User: How can a binder grip a surface where charged side chains crowd around hydrophobic ones? My target is holo-[acyl-carrier-protein] synthase from Pelagibacter ubique, and my binder is a nanobody.

Target: MKILGIGVDIVENIRIHKSLKNVNFIKRVFSSSEILLAKKITNKKSFYSKRFAAKEAFSKAIGTGFRENLNFKDITVINDKLGKPSFVVTDKIKKIVKKRFKISSFNFFLSISDEKKYSVAYVILQKK

Starting nanobody: DVQLVESGGGLVQPGGSLRLSCAASGFTFSDYYMGWFRQAPGKEREFIGTINDGGSSTWYAVSEKGRFTISRDNSKNTLYLQMNSLRPEDTAVYYCARTFGSLGSGAIDYWGQGTLVTVSS

Co-folded model of the target and the binder:
Amino acid sequence: MKILGIGVDIVENIRIHKSLKNVNFIKRVFSSSEILLAKKITNKKSFYSKRFAAKEAFSKAIGTGFRENLNFKDITVINDKLGKPSFVVTDKIKKIVKKRFKISSFNFFLSISDEKKYSVAYVILQKK
Amino acid sequence: DVQLVESGGGLVQPGGSLRLSCAASGFTFSDYYMGWFRQAPGKEREFIGTINDGGSSTWYAVSEKGRFTISRDNSKNTLYLQMNSLRPEDTAVYYCARTFGSLGSGAIDYWGQGTLVTVSS
Repeated sequence: MKILGIGVDIVENIRIHKSLKNVNFIKRVFSSSEILLAKKITNKKSFYSKRFAAKEAFSKAIGTGFRENLNFKDITVINDKLGKPSFVVTDKIKKIVKKRFKISSFNFFLSISDEKKYSVAYVILQKK
Repeated sequence: DVQLVESGGGLVQPGGSLRLSCAASGFTFSDYYMGWFRQAPGKEREFIGTINDGGSSTWYAVSEKGRFTISRDNSKNTLYLQMNSLRPEDTAVYYCARTFGSLGSGAIDYWGQGTLVTVSS
């Protein structure tokens, strides 16, 4: 097994909070399923800030080669029943990663943490 | 109401230098990350780099590292791209963009109209 990329991102929550007033930001950055799930979330600022940090870290882990065809709304963060976050690995993401790294299989790992002011996400891309 | 207007493009010889400007209006410039992109004829738009809201951090595409420098002057609401050691393959329309993110086009909400840079003898 080999690590192909690592990405970390820290984001100031208030910056995301200001951007949430812009409907184009929400539609541009978050997937339809994330937007729907946010309707059930009390602290929407924290919800979106954590996902924004995760998408930044995802992009850093893959590197600069994915900018052309990958929008943040194409990256979906989900949680299991215990709250563990992960990425939905769509066919689009599979094609980008396989082409970029010339590999047949891979794993993403995601960890998210936050405090009052900041959200941080850490992503590892691993070759199986 | 948001406007991004690039200027400073033109014809330049290989090996030359050029400084592009992007005048921003209709929003609080100092609250936003800004980016530079380019699009050569027949190619997809390509990321050059991003600068954070205060100008203290920059991120560059690997291919452009060392030749291009992004800066900003928040008192003038202006973003800059200094390009050195220009090559014919740098010929493209150059765009500034307002972004929520540090890398790529994934979080861009506004684009400028572009300014043409031609590198040719």

Model: It has to cover the greasy patches while leaving nearby charges a partner or access to water. Every structure and binding outcome here is predicted from a modelled interface, not measured. Numbering runs sequentially along each chain, without an antibody scheme.

User: What does L103→Q do in the binder's CDR3 loop?

Model: Computed binding stays about level, so the starting design stands. Glutamine keeps leucine's contact with target K60 and adds packing and a backbone hydrogen bond with F66. The pose shifts, however, and hydrogen bonds to target E56 and F72 disappear, perhaps cancelling the gain.

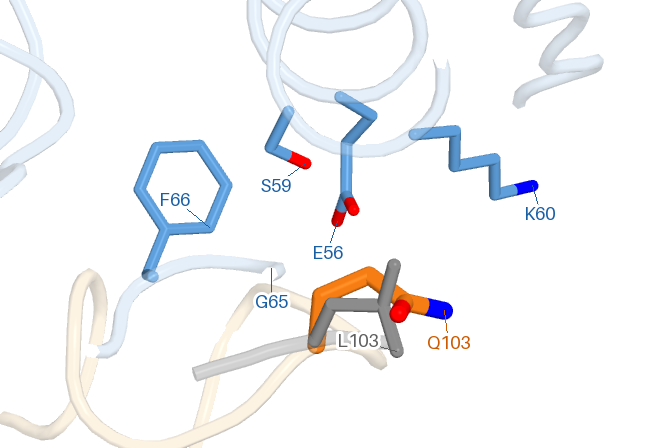
L103→Q near target K60 and F66, with the old side chain gray, the new one orange and target residues blue. Throughout, dashed lines are the polar contacts of just the one model drawn; only those that persist from model to model count as bonds in the text.

User: And F100→I, in the same loop?

Model: It is predicted to weaken binding. Phenylalanine lies against target S19, F25 and F52, with its backbone hydrogen-bonded to R15. Isoleucine yields no reliable pose; its branched shape may be a poor substitute for a flat ring.

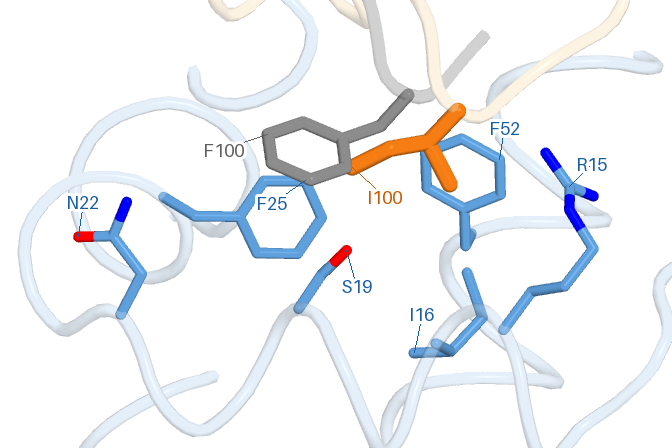
F100→I with target R15, S19, F25 and F52.

User: What about F100→L?

Model: Computed binding goes down sharply, and the pose is again uncertain. Leucine is also greasy, so hydrophobicity alone seems insufficient beside the target's aromatic rings.

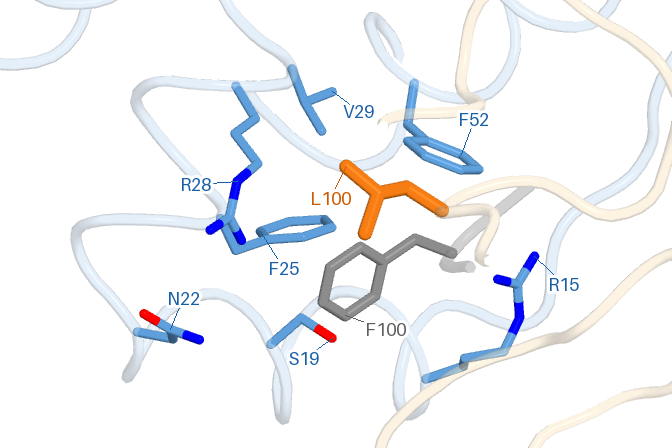
F100→L with target F25, V29 and F52.

User: What if that position carries a charge, with F100→D?

Model: This is predicted to bind far worse, with no dependable placement. Aspartate removes the ring and would probably be costly to bury against phenylalanines. The binder keeps F100.

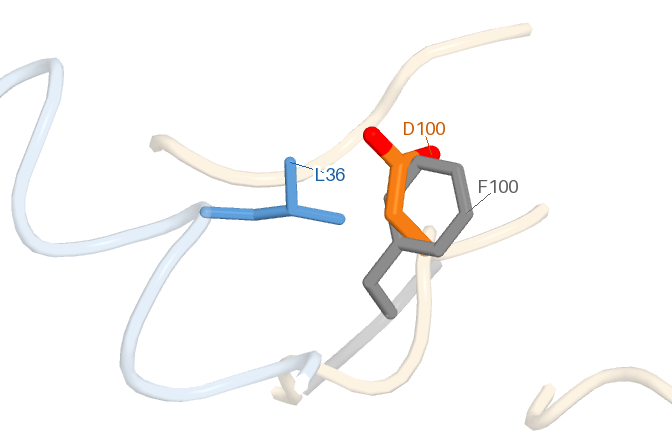
F100→D with target L36, the old binder overlaid on the new pose.

User: How does L103→A fare?

Model: It comes out ahead in the prediction and becomes the best design so far. Alanine still touches target K60, and its backbone gains a hydrogen bond to E56. The smaller side chain may let the loop settle closer.

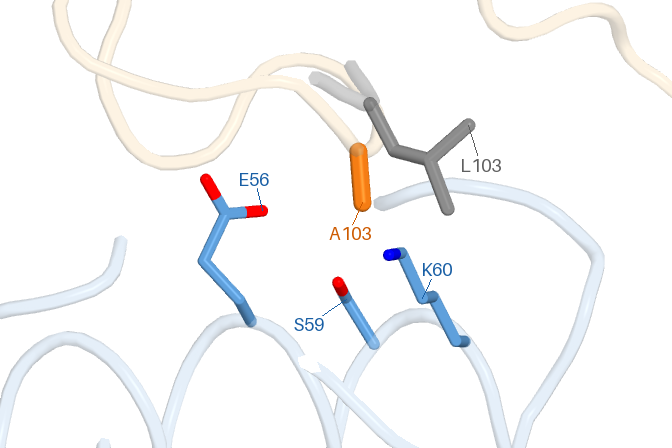
L103→A with target E56, S59 and K60.

User: With A103 in place, what does D53→W do in CDR2?

Model: It is predicted to diminish binding and is dropped. Aspartate has no steady partner, whereas tryptophan reaches target V11, R15, I16 and F52. But the pose shifts, and binder F100 loses its contacts with target R15 and S19, which may outweigh the new packing.

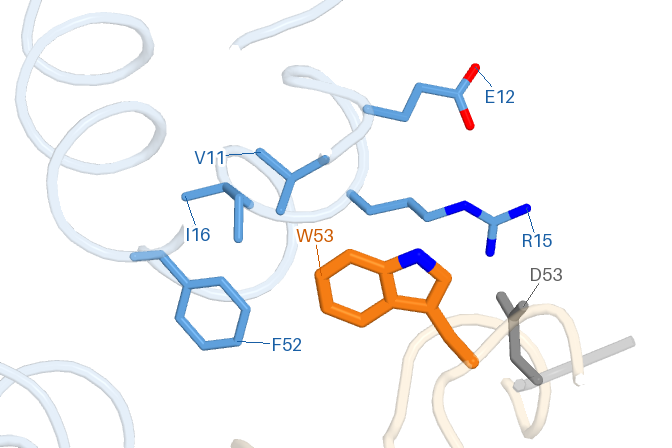
D53→W with target V11, R15, I16 and F52.

User: What about G101→R in CDR3?

Model: The design falls far behind in the prediction. Glycine only grazes target F52 and E56, and the arginine variant cannot be placed confidently. A long, charged side chain may not fit there.

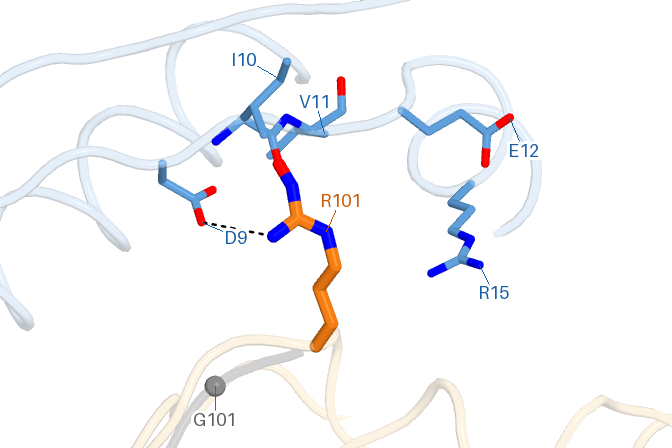
G101→R with target V11, E12 and R15, the old binder overlaid on the new pose.

User: Suppose CDR3 takes T99→G, A103→L, A107→G and I108→V together.

Model: Computed binding drops steeply. Beforehand, binder A103, A107 and I108 contact target E56, F72 and R28, respectively, while T99 has no steady partner. Afterwards there is no trustworthy pose. The added glycines may loosen the loop, but no single change can be blamed.

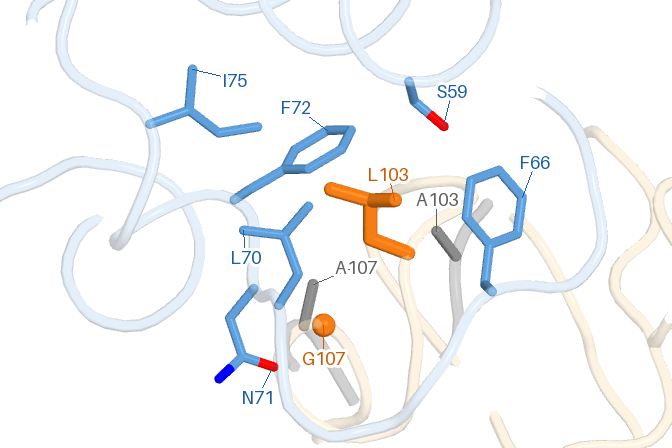
A103→L and A107→G with target L70 and F72, the old binder overlaid on the new pose.

User: And D53→W and S57→Q in CDR2, with A103→L and G106→S in CDR3?

Model: Together they are predicted to strengthen binding, and all carry forward. In a shifted pose, previously idle positions engage: W53 covers target V11, R15 and F52, and Q57 meets target K60. L103 trades alanine's contacts for target S59, G65, L70 and F72. S106 replaces glycine's backbone bond to target F72 with hydrogen bonds to R28 and N71.

Tryptophan alone lowers computed binding, and leucine earlier trails alanine, so their value seems to depend on the accompanying changes.

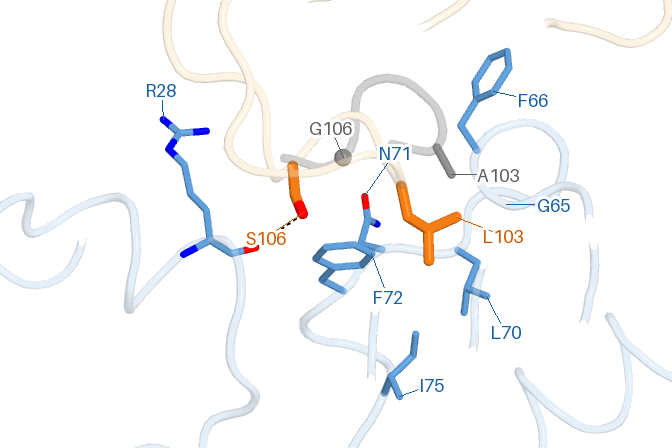
A103→L and G106→S with target R28, L70, N71 and F72, the old binder overlaid on the new pose.

User: From there, what do W53→D, Q57→Y, T99→R and I108→V do?

Model: They are predicted to weaken binding greatly and leave the pose unresolved. Removing tryptophan's cover over target V11, R15 and F52 may contribute, but this trial cannot separate the changes.

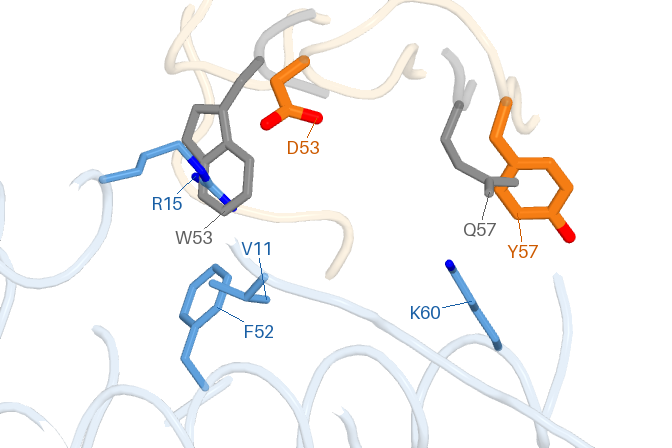
W53→D and Q57→Y with target V11, R15, F52 and K60.

User: What if W53→D and Q57→Y come with G101→V and A107→S instead?

Model: That set is also predicted to bind far worse. D53 swaps tryptophan's broad packing for contact and a salt bridge with target R15, and Y57 still meets target K60. V101 presses against target V29, F52 and F72, while S107, like alanine, only brushes target R28. These contacts do not readily explain so large a loss.

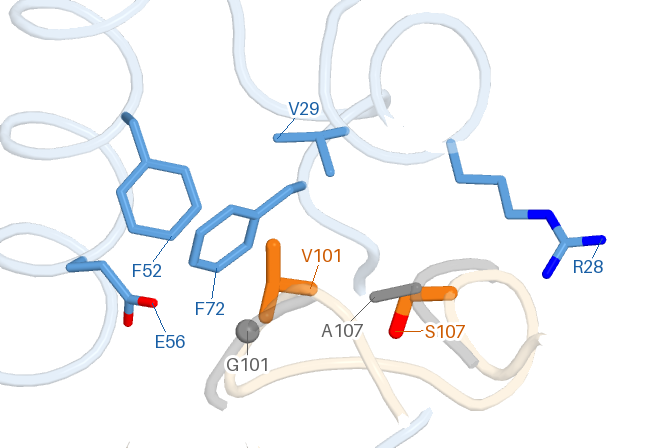
G101→V and A107→S with target R28, V29, F52 and F72.

User: How about W53→G, S106→G, A107→S and I108→A?

Model: Computed binding goes down, so none is kept. Position 53 loses its packing, and position 106 lets go of target N71. S107 gains contact with target F72, and A108 retains the backbone bond to target R28, apparently too little to compensate.

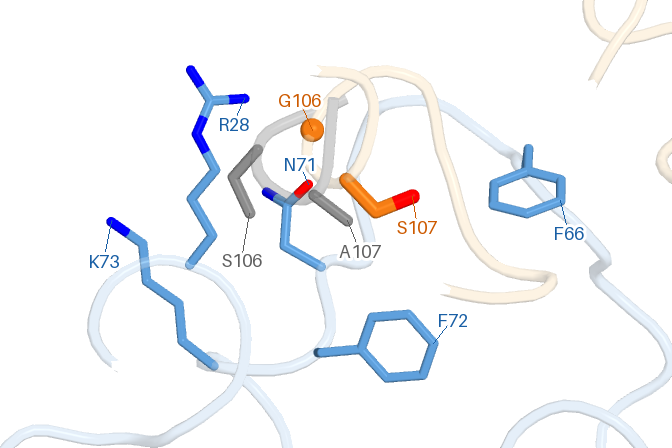
S106→G and A107→S with target R28, N71 and F72.

User: What does T99→R do alone?

Model: It is predicted to boost binding, giving a new best design so far. Where threonine has no steady partner, arginine reaches from the start of CDR3 to form a salt bridge with target E68. Binder F47, W59 and L103 also gain packing against target R67. Arginine's length and charge probably suit this spot, a benefit hidden in the earlier combination.

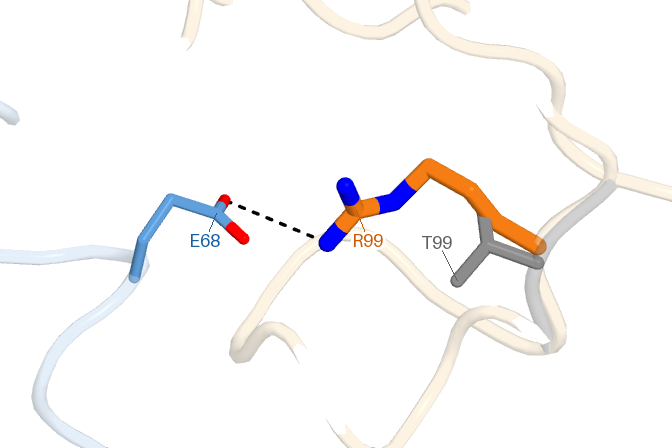
T99→R with target E68.

User: Keeping R99, what about W53→G, G104→D, S105→G and S106→G?

Model: This comes out far behind in the prediction, without a credible pose. Before the changes, the backbone of binder G104 hydrogen-bonds to target R67 and L70, that of S105 to target E68 and N71, and that of S106 to target R28 and N71. Rewriting this stretch may distort the loop, though losing tryptophan could also matter.

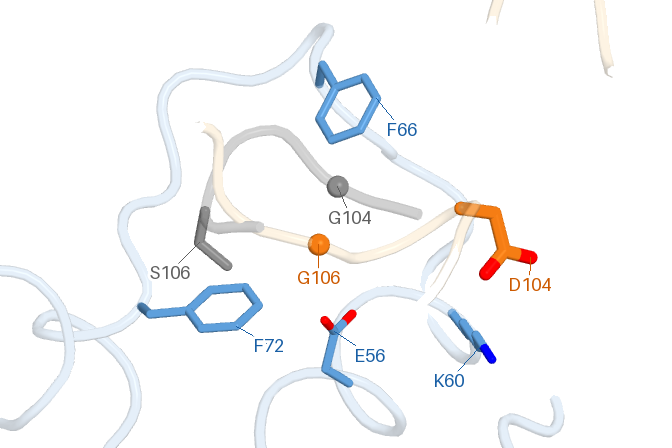
S106→G and G104→D with target E56, K60, F66 and F72, the old binder overlaid on the new pose.

User: Which design is best overall?

Model: The one carrying D53→W, S57→Q, T99→R and G106→S, with leucine back at 103. It is predicted to bind far better than the start, with moderate confidence in the modelled interface.

Final nanobody: DVQLVESGGGLVQPGGSLRLSCAASGFTFSDYYMGWFRQAPGKEREFIGTINWGGSQTWYAVSEKGRFTISRDNSKNTLYLQMNSLRPEDTAVYYCARRFGSLGSSAIDYWGQGTLVTVSS

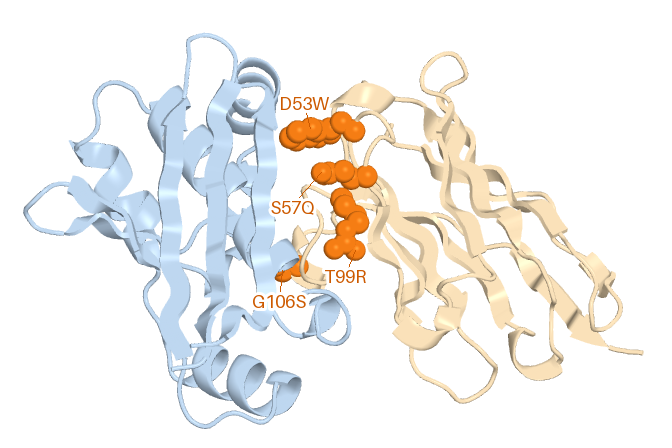
The final complex, with the target pale blue, the binder pale orange and side chains that differ from the start as orange spheres.

User: So what does this target want from a binder?

Model: The predictions favor an aromatic ring at binder position 100 against target F25, and a long positive side chain at 99 facing target E68. As a group, they favor binder W53 over target R15 and F52, polar Q57 beside target K60, hydrophobic L103 against target L70 and F72, and small, polar S106 bonded to target N71. Binder D31 pairs with target R15 and K18, while binder Y33 and S102 hydrogen-bond to target E56.

They disfavor aliphatic or acidic replacements for binder F100 and arginine at 101. More tentatively, since the evidence comes from combined changes, they argue against adding glycines to CDR3 or disturbing positions 104 to 106, where the backbone itself holds the target.